An arginine on a loop of the target, met by two acidic side chains of the starting binder, is the most distinctive residue of this site. The target is the ribonuclease P protein component from Psychroflexus, or possibly one domain of it, and the binder is an 86-residue minibinder.

Target sequence: MAKQTIYKTERLKSRKAIDRLFSQRQFNKAFPLKLQYEITTNTHHQFAVVVPKRLHKHAVDRNKIKRQIREAFRLQKHELQQKVHFNMMFIYTSPQQLQFEQIFKAVKRHISFLNQLKS

Starting binder sequence: MPSLEESKAFADKVLVPAMRGEFNGEEDLEAFIRRFSIGEIRGIIEVLKRNLREGKDIDDYEEFLSKLIIKVAERVLRRKEAEASQ

All structures and binding changes here come from a computer model, with nothing measured at the bench.

The arginine is target R54, which forms salt bridges with binder D12 and E62. Binder Y61 lies against a nonpolar patch of target F22, V50, P52 and I91. Every substitution is in the binder, and each variant is built on and compared with the current lead, initially the starting design.

Q: What follows from D to Q at position 57 and D to G at position 60?

A: The pair is predicted to weaken binding greatly, and the model cannot place the variant reliably. Binder D57, in a loop, only grazed target K53, while D60, in helix 4, formed a salt bridge with target R15. Glycine offers neither charge nor bulk, and may also loosen the helix.

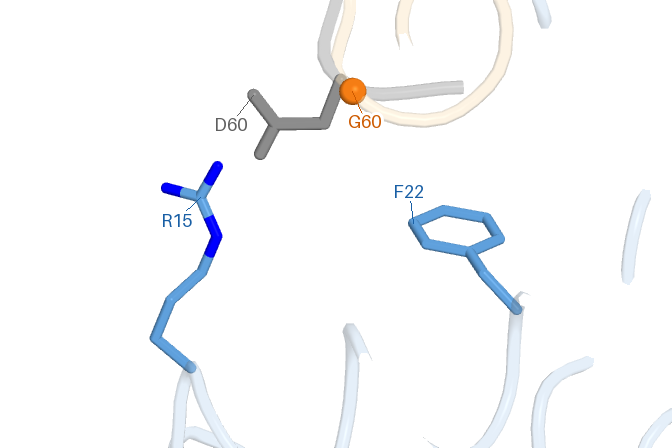
D to G at position 60 beside target R15 and F22, with the old side chain gray, the new one orange and target residues blue. The close-ups each come from a single predicted structure, whose polar contacts are dashed; the text goes by what most predictions agree on, which may be fewer bonds.

Q: How does the binder fare with R to K at position 20 and D to L at position 60?

A: It is more likely to bind, by the model, and becomes the current lead. Binder K20, in helix 1, rests against target P95 as the arginine did. Binder L60 trades the salt bridge for contact with target R15, I18 and F22. Covering that nonpolar surface may help, though the lysine could share the credit.

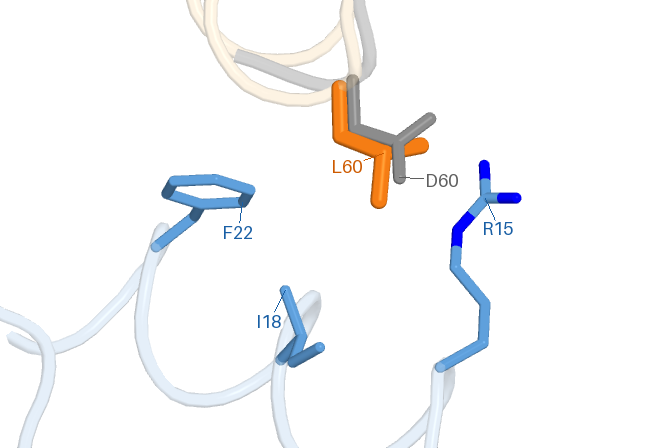
D to L at position 60, with target R15, I18 and F22.

Q: What about D to P at position 59, E to L at position 62 and E to R at position 63?

A: Predicted binding weakens sharply, leaving no dependable pose. Binder loop residue D59 hydrogen-bonded to the backbone of target K53, while E62 and E63, in helix 4, paired with target R54 and R15. Removing these acids and adding an arginine plausibly suits such a basic surface poorly.

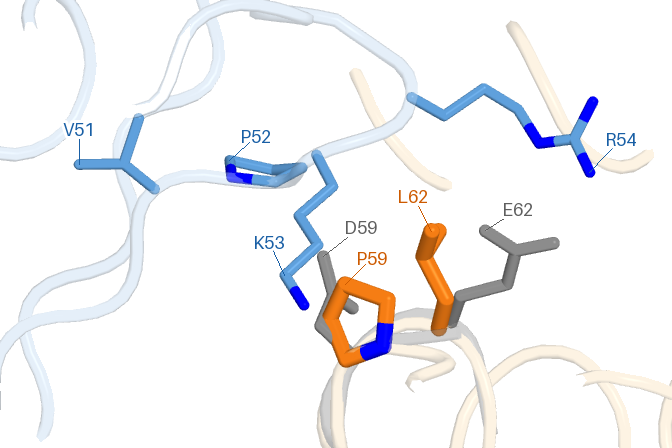
D to P at position 59 and E to L at position 62, laid onto the earlier design's pose beside target V51, P52, K53 and R54.

Q: What is the effect of K to S at position 20 with G to K at position 21?

A: The model rates binding as less likely. The short binder S20 leaves target P95 and only brushes target T93. Binder loop residue 21 loses its backbone hydrogen bond to target K29. These losses appear to outweigh new contacts of binder V16 with target L55 and binder E22 with target T93.

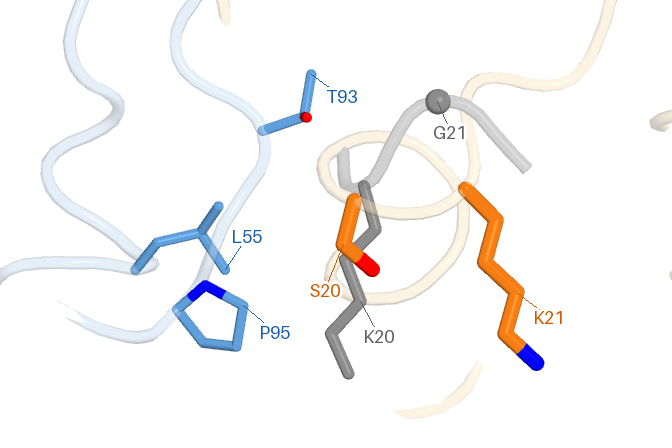
K to S at position 20 and G to K at position 21, with target L55, T93 and P95.

Q: Suppose the substitutions are L to A at position 15, K to R at position 20 and L to V at position 60?

A: They are predicted to weaken binding. Binder A15, in helix 1, no longer reaches target R54, and V60 keeps target F22 but loses R15 and I18. Binder R20 adds contact with target L55, so the shortened side chains seem the likelier cause.

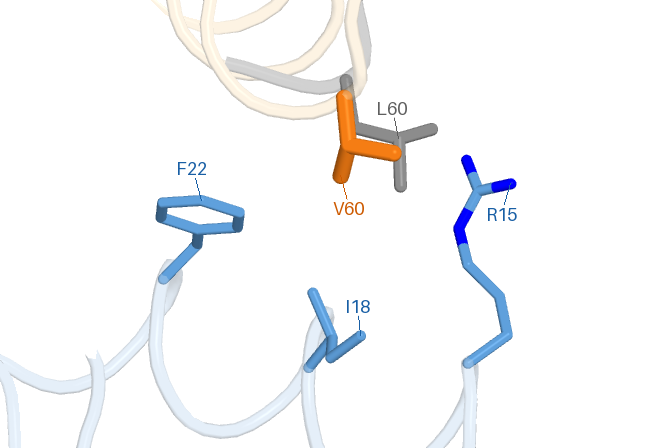
L to V at position 60, with target R15, I18 and F22.

Q: What happens with G to R at position 21 and D to R at position 57?

A: The variant is far less likely to bind, by the model, and its placement is uncertain. In the current lead, binder G21 bonds to target K29 and D57 forms a salt bridge with target K53. Each arginine would bring positive charge near a lysine, suggesting repulsion.

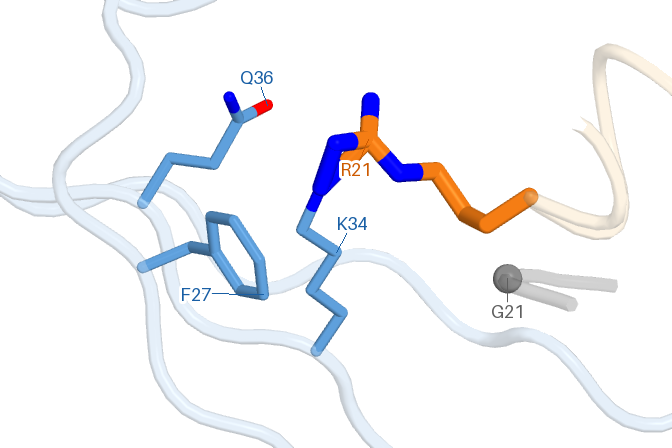
G to R at position 21, with target F27, K34 and Q36.

Q: How about D to W at position 59, L to Y at position 60 and E to Q at position 63?

A: Binding is predicted to weaken severely, with no trustworthy pose. Binder D59 and L60 sat against target K53 and the helix bearing target F22, where large rings may not fit. Binder Q63 also lacks the charge that paired with target R15.

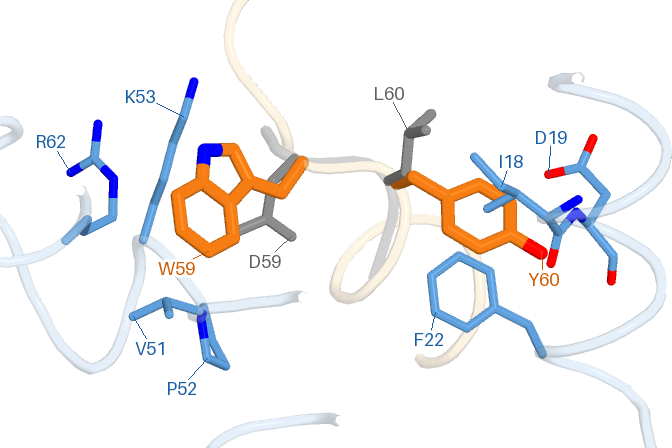
D to W at position 59 and L to Y at position 60, laid onto the earlier design's pose near target I18, F22, P52 and K53.

Q: What comes of L to N at position 15 and D to G at position 57?

A: A large loss of binding is predicted. Binder N15 hardly meets target R54, against which the leucine rested. Binder G57 gives up the salt bridge to target K53 and merely skims it. The grip on this target loop seems to slacken from both sides.

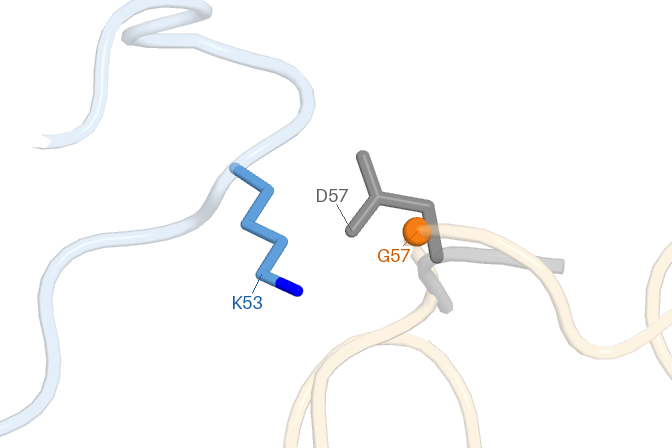
D to G at position 57, with target K53.

Q: Where do L to V at position 60 and E to K at position 62 leave the binder?

A: It is much less likely to bind, by the model, which finds no convincing arrangement. Valine has less reach toward target R15 and I18, and binder K62 puts a like charge where glutamate paired with target R54. That reversal is a plausible cause, though it is not isolated.

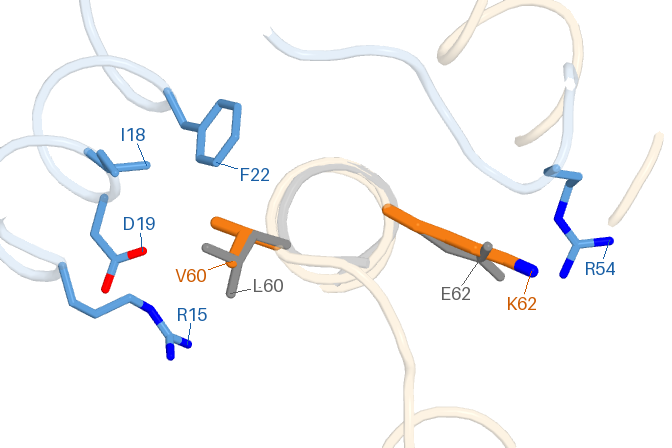
L to V at position 60 and E to K at position 62, laid onto the earlier design's pose near target R15, I18, F22 and R54.

Q: What results from M to A at position 19 and D to E at position 28?

A: These are predicted to strengthen binding, and the variant becomes the current lead. Binder A19, in helix 1, still contacts target R54 and L55. Binder V16 and E62 now lie against target R54 and binder K20 reaches target L55, while binder L15 loses its contact. The small alanine may let the helix settle closer. Position 28, in helix 2, has no lasting target contact with either acid, but an indirect effect is possible.

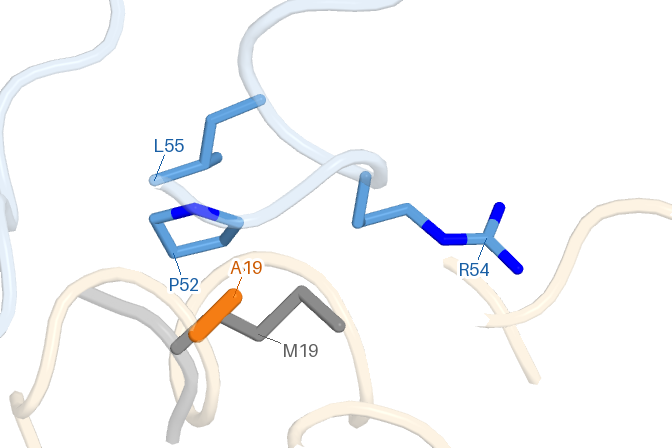
M to A at position 19, with target P52, R54 and L55.

Q: And G to Q at position 21 with E to R at position 22?

A: The predicted chance of binding falls steeply, and no pose is reliable. Binder G21 bonded to target K29 through its backbone, with binder E22 at the fringe of that lysine. The loop may need glycine's flexibility, and the added positive charge may be unwelcome.

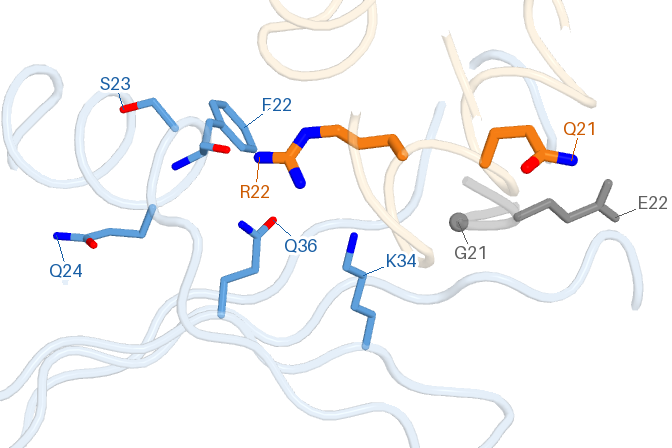
G to Q at position 21 and E to R at position 22, laid onto the earlier design's pose near target F22, S23, Q24 and K34.

Q: What do D to E at position 59 and E to T at position 62 do?

A: They are predicted to weaken binding greatly, and the complex is poorly defined. Glutamate keeps the charge of binder D59 beside target K53 but is longer. Threonine cannot reproduce the salt bridge from binder E62 to target R54, probably the greater loss.

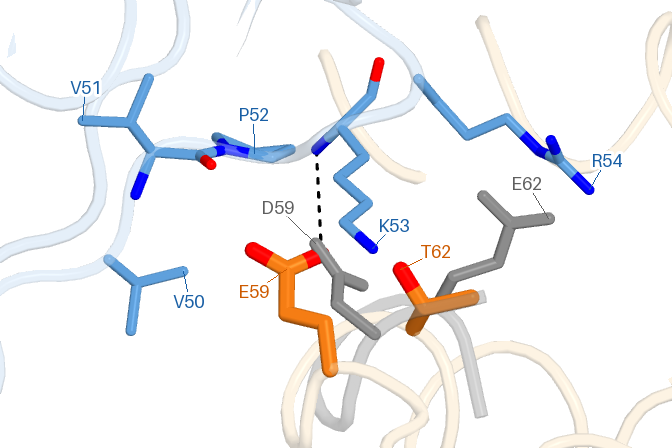
D to E at position 59 and E to T at position 62, with target V50, V51, P52, K53 and R54.

Q: How does the model judge D to E at position 12 with L to D at position 60?

A: Predicted binding is essentially unchanged, and the current lead stays. Binder E12, in helix 1, preserves the salt bridge to target R54. Binder D60 pairs with target R15 while still touching target F22. Aspartate thus seems a workable alternative to leucine here, unless the two substitutions offset each other.

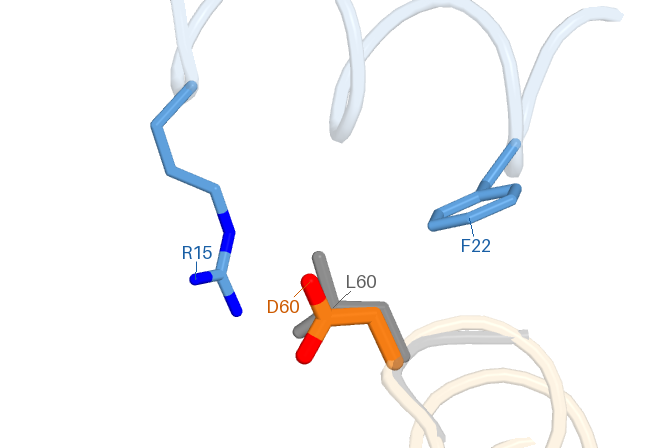
L to D at position 60, with target R15 and F22.

Q: What follows from N to H at position 24 and F to L at position 64?

A: This variant is less likely to bind, by the model. Binder H24, in a loop, keeps the hydrogen bond to target K29. In helix 4, binder L64 holds target F22 but loses target S23, and binder K67 comes close to the like-charged target R15. The smaller side chain may shift that helix unfavorably.

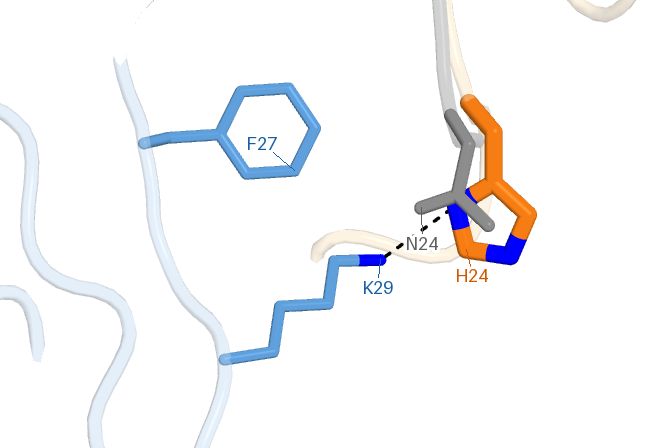
N to H at position 24, with target F27 and K29.

Q: What about A to P at position 19, E to D at position 26 and L to V at position 60?

A: The model predicts much weaker binding. Binder P19 loses target R54 and L55, binder K20 leaves target L55 and P95, and binder G21 no longer bonds to target K29, as if proline distorts helix 1. Binder V60 also loses target R15. New salt bridges, from binder D26 to target R25 and binder E22 to target K34, do not compensate.

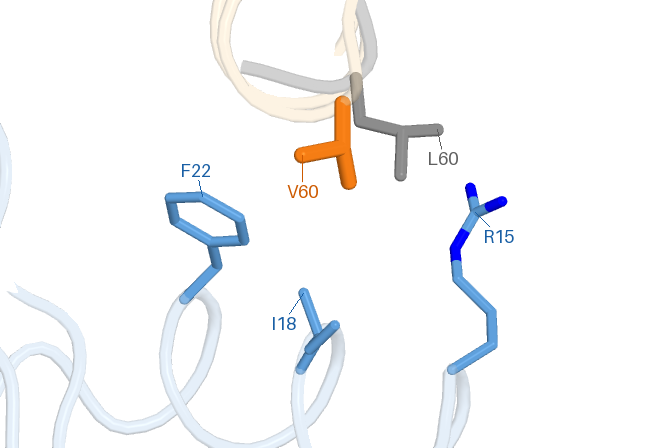
L to V at position 60, with target R15, I18 and F22.

Q: What happens with D to F at position 12 and D to E at position 59?

A: Binding is predicted to weaken. Binder F12 lies against target R54 but cannot form a salt bridge. Binder E59 keeps the hydrogen bond to the backbone of target K53 and adds contact with target P52, which points to the lost charge at position 12 as the likelier cost.

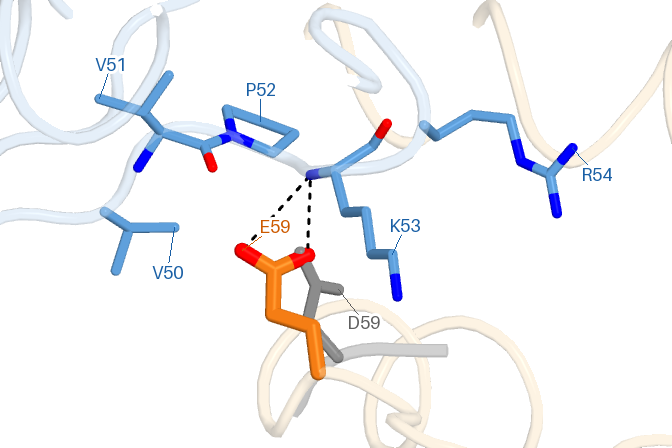
D to E at position 59, with target V50, V51, P52, K53 and R54.

Q: How do N to D at position 24, G to S at position 25 and F to Y at position 36 turn out?

A: Together they make binding more likely, by the model, and are carried into the current lead. Binder D24 turns the hydrogen bond with target K29 into a salt bridge and rests against target F27, while binder L15 regains target R54. Loop positions 25 and 36 make no persistent target contact before or after, so the new charge pair is the likeliest, though unproven, explanation.

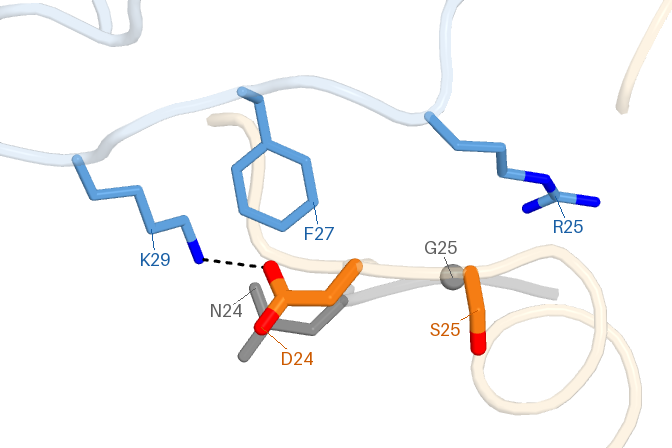
N to D at position 24 and G to S at position 25, with target R25, F27 and K29.

Q: What is the effect of D to E at position 24 and L to E at position 60?

A: The pair is predicted to weaken binding. Binder E24 keeps the salt bridge to target K29 but loses target F27, perhaps because it is too long. Binder E60 retains target R15 and F22 and adds a salt bridge to the arginine, so its contacts do not explain the decline.

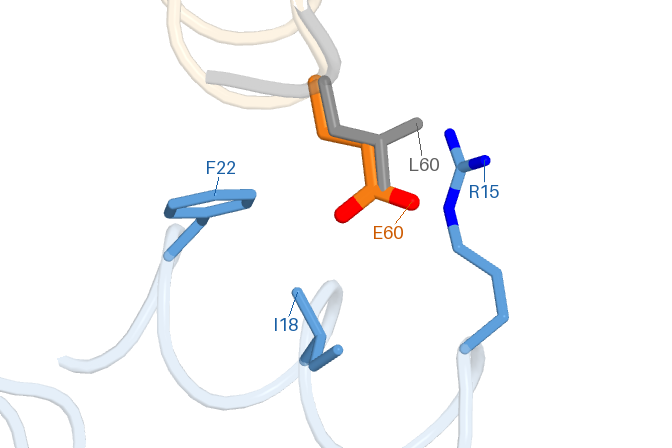
L to E at position 60, with target R15, I18 and F22.

The best design overall is the current lead, with binder substitutions M to A at position 19, R to K at 20, N to D at 24, G to S at 25, D to E at 28, F to Y at 36 and D to L at 60. The model is confident of its interface and rates it far more likely to bind than the starting design.

Final binder sequence: MPSLEESKAFADKVLVPAAKGEFDSEEELEAFIRRYSIGEIRGIIEVLKRNLREGKDIDLYEEFLSKLIIKVAERVLRRKEAEASQ

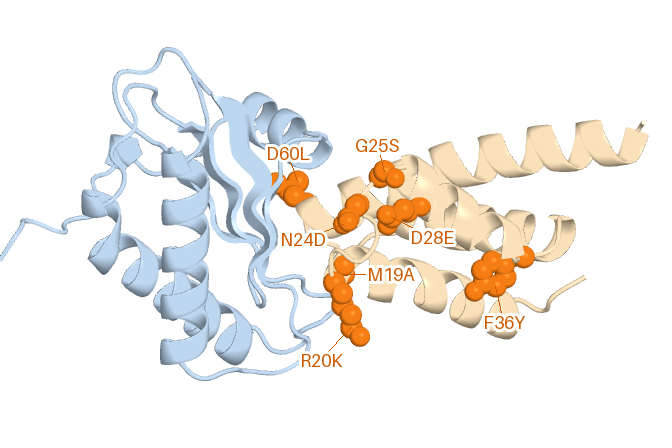
The whole final complex, with the target pale blue, the binder pale orange and side chains that differ from the start as orange spheres.

The predictions favor a binder that meets this target's basic residues with acids: positions 12 and 62 for target R54, 57 and 59 for target K53, 63 for target R15, and an aspartate at 24 for target K29 and F27. They also favor nonpolar cover around target F22, from binder F64, L60 and the never-varied Y61, although aspartate appears tolerable at 60. Along helix 1, the preferred set is binder L15, V16 and a small A19 against target R54, then a long side chain at 20 reaching target L55 and P95, followed by G21 with its backbone bond to target K29.

Since every variant combines substitutions, these preferences are inferences. The predictions argue against removing or reversing the interface acids, replacing binder G21, putting proline at 19, shortening the side chains at 15, 20 or 64, and using glycine, valine or tyrosine at 60.